The target was a transcriptional regulator from Accumulibacter sp., possibly a single domain of it.

Target sequence: MNWPSLIQDLIGSGLTQAQIAARVDTGQSHISELYRGGRKQPGWSLGERLISLHRERCGKTEQAAA

Starting antibody Fv, with heavy (HC) and light (LC) chains each numbered sequentially: VH: QVQLQESGPGLVKPSETLSLTCTVSGGSVSTRGVRWGWIRQPPGKGLEWIGSILSSGKTNYNPSLKSRVTISVDTSKNQFSLKMNSMTAADTAVYYCARTPGPDPGDDDNEGPNAFAYWGQGTLVTVSS VL: QSALTQPPSVSGAPGQRVAISCTGSSAYIGGGQGVHWYQQLPRTAPKLLIYGNSKRPSGVPDRFSGSQSGTSASLVITGLQPEDEADYFCQSYDASGDIFVFGTGTKVTVL

All structures and binding outcomes here were computed predictions, not measurements.

The first variant changed HC D to S at position 104 and D to G at position 108, both in CDR-H3. It was predicted to bind better than the start and became the reference. Position 104 only grazed target Y35 with either residue, while G108 gave up the aspartate's salt bridge to target R36. Elsewhere, LC D98 gained a salt bridge to target R57. That bridge to R36 was evidently dispensable, but neither edit could be credited alone.

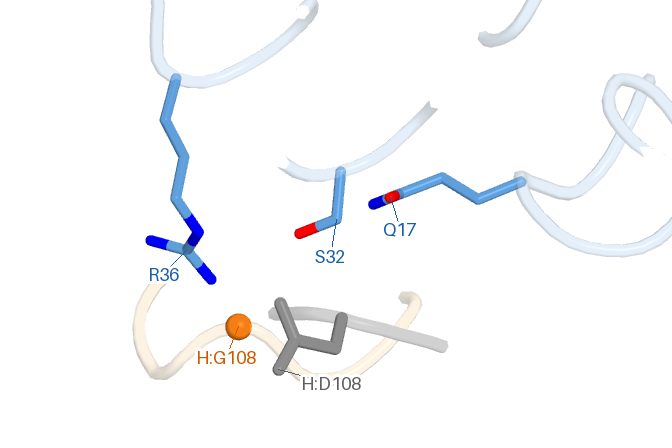
HC D to G at position 108 near target Q17, S32 and R36, with the old side chain gray, the new one orange and target residues blue. Dashes in these pictures mark polar contacts in a single prediction; the text follows the consensus of the predictions, so the two can differ.

HC L to I at position 54, in CDR-H2, ranked about level with the reference and was not kept. Leucine had rested against target S13, whereas isoleucine rested against C58, apparently trading one contact for another of similar worth.

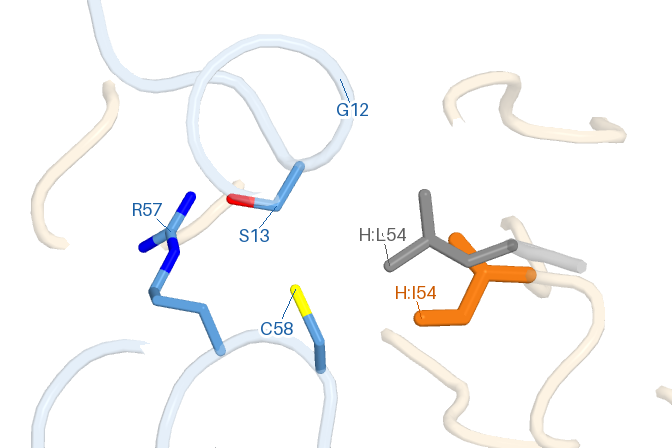
HC L to I at position 54, with target G12, S13, R57 and C58.

HC L to M at position 54 was predicted to bind more tightly and became the reference. Methionine held on to target S13 and also reached C58. Its long, flexible side chain probably bridged two surfaces that the branched residues could only cover one at a time.

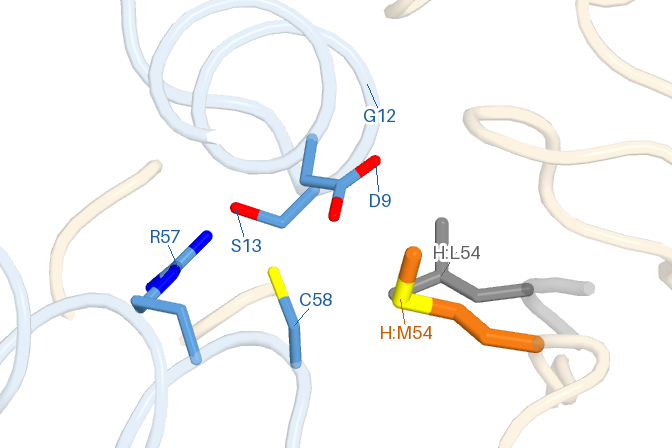
HC L to M at position 54, with target D9, G12, S13, R57 and C58.

With HC G to D at position 106, in CDR-H3, the ranking hardly moved and the reference stood. Neither residue made lasting contact with the target, although neighboring HC P105 settled against target Y35.

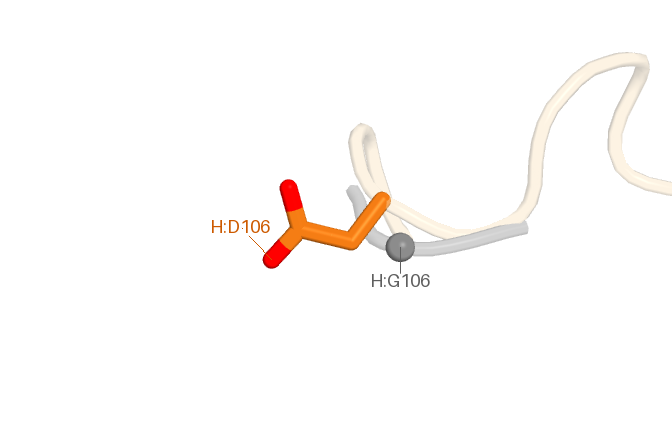
HC G to D at position 106, with no target residue close enough to draw.

HC K to R at position 58, in CDR-H2, ranked lower and was dropped. Lysine had hydrogen-bonded to the target E56 backbone and lain against G59. Arginine added a backbone bond to target R57 and lay against R57 and T61 instead, while HC M54 lost target C58. The bulkier end group may have disturbed the local fit by more than the extra bond repaid.

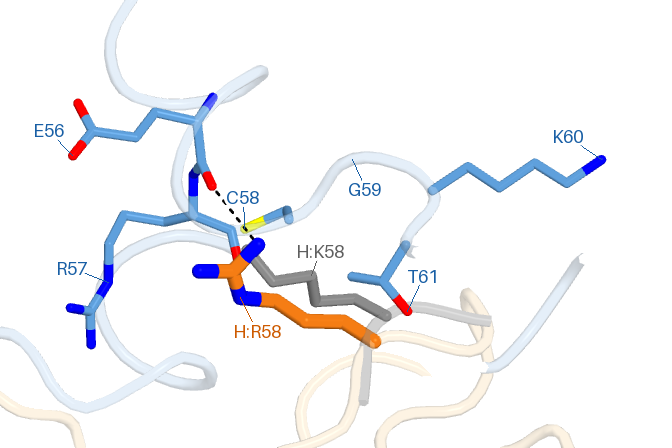
HC K to R at position 58, with target E56 through T61.

HC T to I at position 31, in CDR-H1, left predicted binding essentially unchanged and was not adopted. Neither side chain engaged the target, so the added hydrophobic surface had nothing to cover.

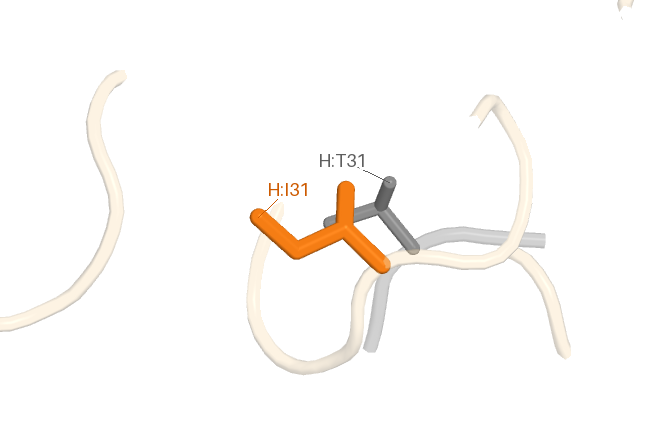
HC T to I at position 31, with no target residue within drawing range.

HC R to Q at position 35, in CDR-H1, was predicted to bind far more weakly and was discarded. Arginine had hydrogen-bonded to the backbone of target G12 and S13 and pressed against S13. Glutamine kept only the S13 bond, and HC M54, HC P103 and LC Q33 also lost contacts. This stretch of target ends a helix, where exposed carbonyls tend to suit a positively charged donor.

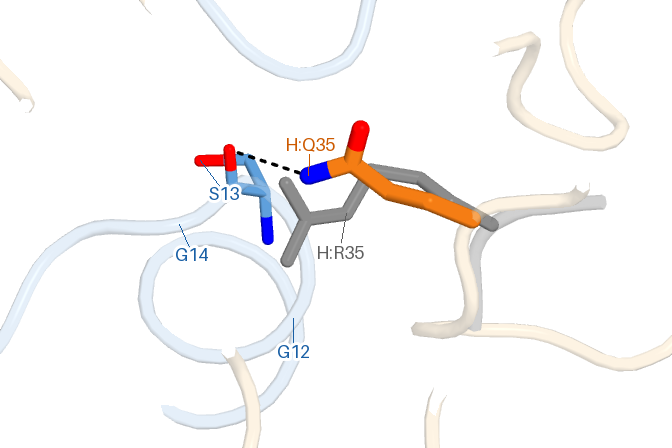
HC R to Q at position 35, with target G12, S13 and G14.

The variant with HC G to L at position 102, in CDR-H3, ranked higher and became the reference. Glycine had made no stable contact, and leucine only brushed target Q8. Further along the loop, however, the HC P103 backbone gained a hydrogen bond to target Y35, and HC P105 settled against Y35 and R36. Replacing a flexible glycine may have steadied the loop against that helix.

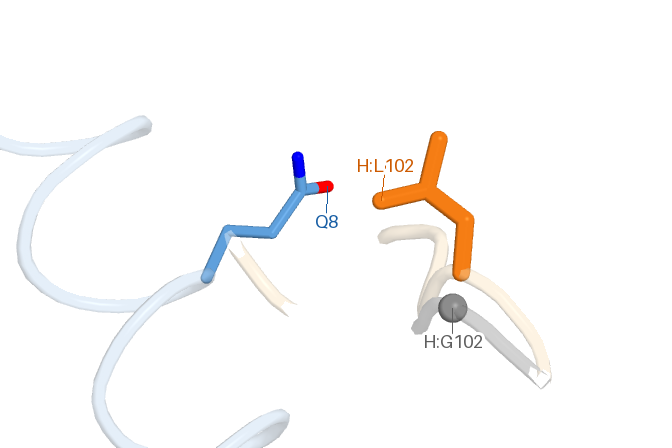
HC G to L at position 102, with target Q8.

Combining HC R to Q at position 35 with HC K to R at position 58 gave a variant predicted to bind worse, and the reference stayed. Q35 bonded to both target G12 and S13 but no longer pressed against S13. R58 again added a bond to the target R57 backbone, while leaving the C58 and G59 surface. LC Y93 and A95 both lost their bonds to target R57. The edits' shares could not be separated, though each had ranked lower alone.

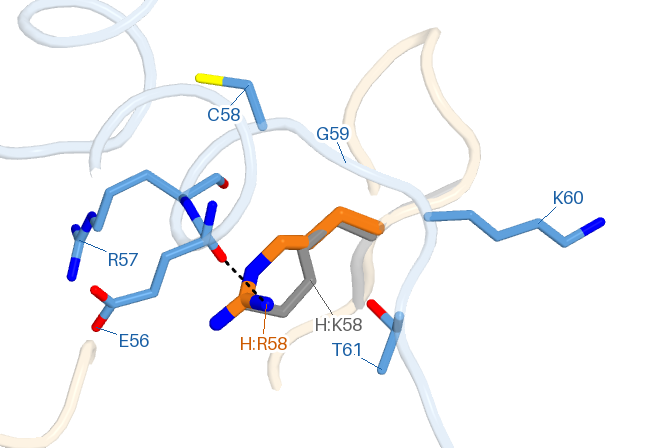
HC K to R at position 58, with target E56 through T61.

HC R to H at position 35, together with HC P to Y at position 113 in CDR-H3, ranked far lower and was set aside. Histidine kept both the bond and the close fit to target S13 but lost G12. Tyrosine lay against target I11, as proline had. HC M54 lost target C58, and HC P103 lost its bond to target Y35. Histidine's shorter reach, the loss of proline's rigidity, or both could have been responsible.

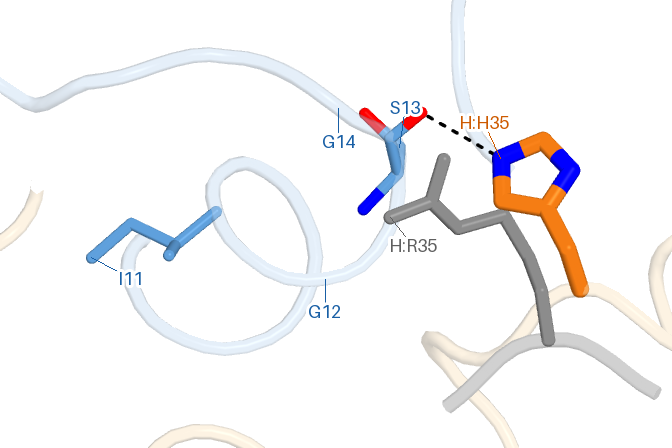
HC R to H at position 35, with target I11 through G14.

A variant carrying HC G to R at position 33, in CDR-H1, and HC S to N at position 56, in CDR-H2, was predicted to bind more weakly and was not kept. Glycine had only skimmed target Q8, D9 and G12, whereas arginine hydrogen-bonded to S5 and Q8 and formed a salt bridge with D9. N56 kept serine's bond to the target C58 backbone and added one to G59. Yet HC M54, K58 and P103 lost contacts with target C58, E56 and Y35, respectively. One or both larger residues may have shifted the surrounding fit.

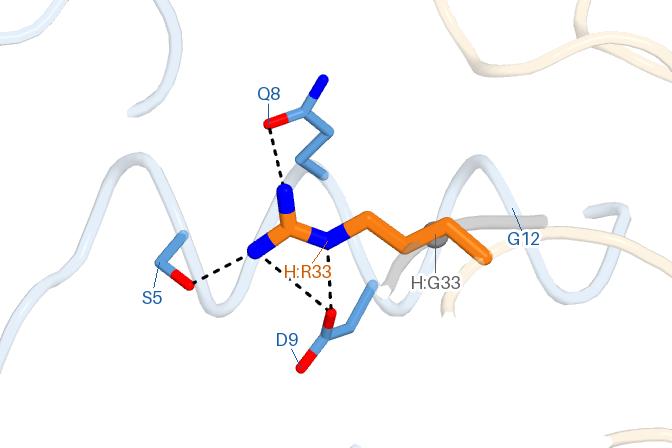
HC G to R at position 33, with target S5, Q8, D9 and G12.

HC R to Q at position 35, paired with HC P to L at position 105 in CDR-H3, was predicted to bind much worse, so neither edit was retained. Q35 kept both backbone bonds but lost the close fit to target S13. Leucine covered target Y35 alone, where proline had covered R36 too, and the HC P103 bond to Y35 disappeared. Proline may have helped shape the loop, but its edit was not isolated.

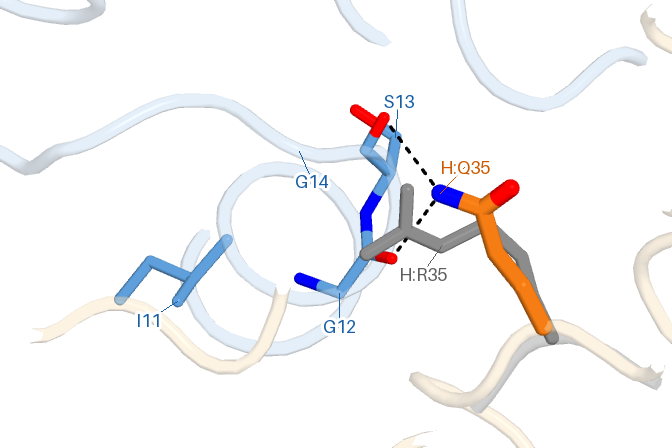
HC R to Q at position 35, with target I11 through G14.

LC A to V at position 95, in CDR-L3, made no real difference to the ranking, and alanine stayed. Both residues bonded to target R57 through their own backbone, which probably explained why the side chain mattered little.

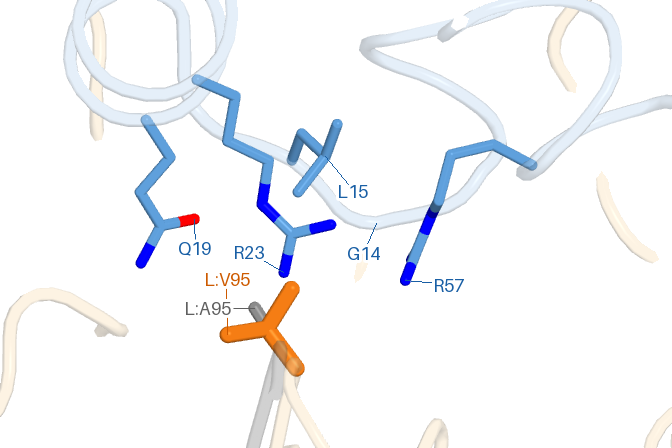
LC A to V at position 95, with target G14, L15, Q19, R23 and R57.

Made alone on the current reference, HC R to Q at position 35 ranked lower and was dropped. Glutamine matched arginine's bonds to target G12 and S13 but did not lie against S13, and LC A95 lost its bond to target R57. Hydrogen bonding alone seemed unable to replace arginine's length and charge.

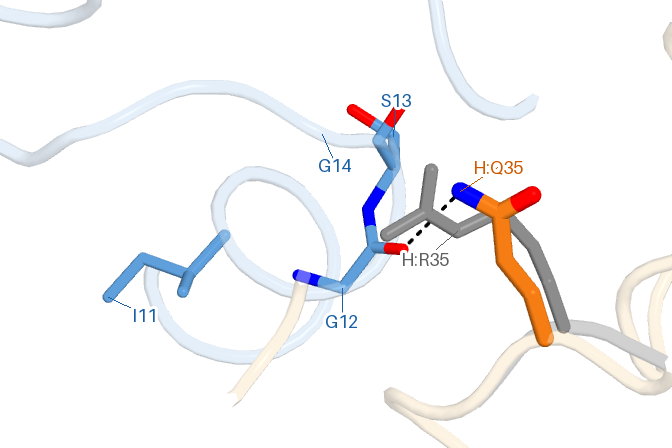
HC R to Q at position 35, with target I11 through G14.

HC G to D at position 106, now alongside L102, was predicted to bind about as well as the reference and was not carried forward. Where glycine had been out of contact, aspartate formed a salt bridge with target R36, and the HC P105 backbone also bonded to R36. Such a bridge may gain little if both charges are already well solvated.

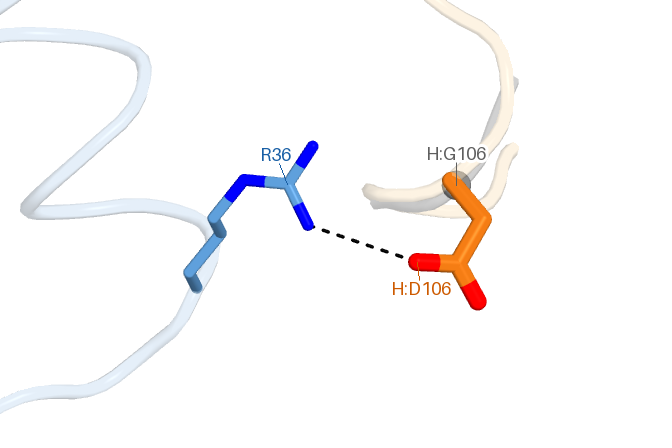
HC G to D at position 106, with target R36.

LC D to S at position 98, in CDR-L3, was predicted to bind better and became the reference. Aspartate's salt bridge to target R57 gave way to a serine hydrogen bond, and HC K58 lost its bond to the target E56 backbone. These contacts did not explain the gain. Possibly a small neutral residue cost less to bury while still satisfying R57.

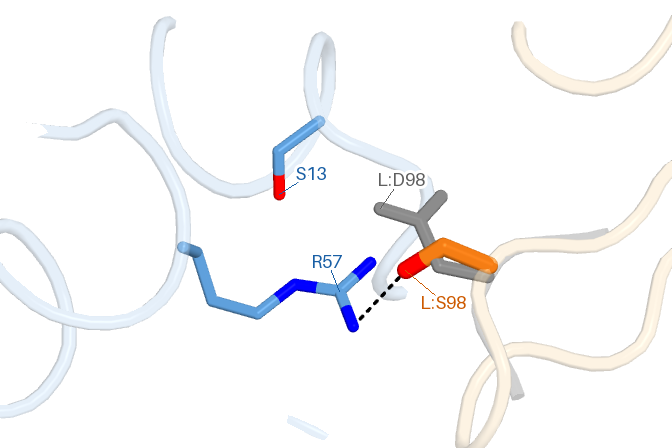
LC D to S at position 98, with target S13 and R57.

On this reference, HC R to Q at position 35 was predicted to bind more weakly, and arginine stayed. Arginine had bonded to the target G12 backbone and lain against both G12 and S13. Glutamine bonded to both backbones but lost that surface contact, and HC D109 lost its bond to target Q28. Arginine's combination of charge, reach and close fit again appeared to matter.

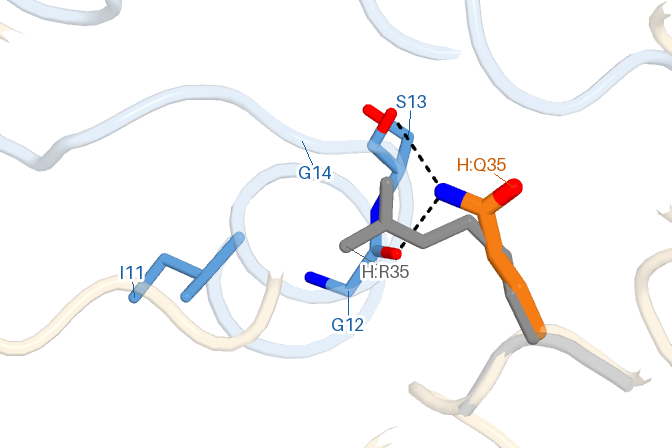
HC R to Q at position 35, with target I11 through G14.

The best design overall carried HC M54, L102, S104 and G108, plus LC S98. It ranked far higher than the start, with a confidently predicted interface.

Final sequence: VH: QVQLQESGPGLVKPSETLSLTCTVSGGSVSTRGVRWGWIRQPPGKGLEWIGSIMSSGKTNYNPSLKSRVTISVDTSKNQFSLKMNSMTAADTAVYYCARTPLPSPGDGDNEGPNAFAYWGQGTLVTVSS VL: QSALTQPPSVSGAPGQRVAISCTGSSAYIGGGQGVHWYQQLPRTAPKLLIYGNSKRPSGVPDRFSGSQSGTSASLVITGLQPEDEADYFCQSYDASGSIFVFGTGTKVTVL

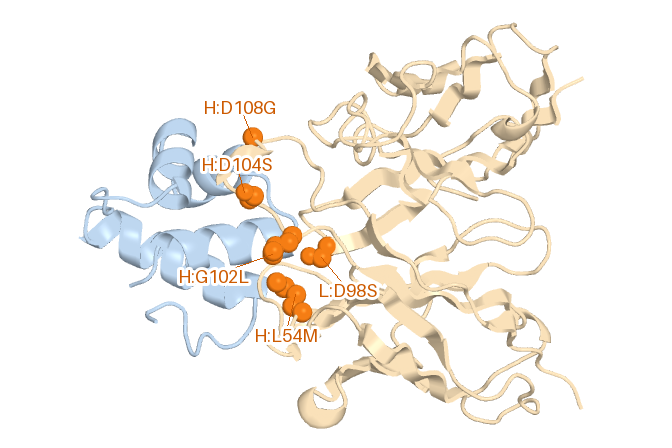
The whole final complex, with the target pale blue, the binder pale orange and side chains differing from the start as orange spheres.

The predictions favored a binder centered on target I11 through G14 and the nearby R57 through G59. At target G12 and S13 they preferred a long, positive donor, HC R35, with HC N114 and LC Y93 bonding to the adjacent backbone. They favored flexible, hydrophobic HC M54 spanning target S13 and C58, and lysine over arginine at HC 58. Target R57 was best met by neutral partners: LC Y93, LC S98 and the LC A95 backbone.

Around this core, HC R32 paired with target D9, and HC D109 and E111 lay along target T16 through A18. In CDR-H3, leucine was favored over glycine at 102, with prolines 103, 105 and 113 covering target Q8, I11, Y35 and R36.

The predictions argued against shortening or neutralizing HC R35, and against extra polar contacts that came at the expense of the existing fit. A salt bridge to target R36 brought no clear benefit, nor did added bulk at HC 31 or LC 95. Caution was also warranted over replacing the CDR-H3 prolines or enlarging HC G33 and S56, although those edits were seen only in pairs.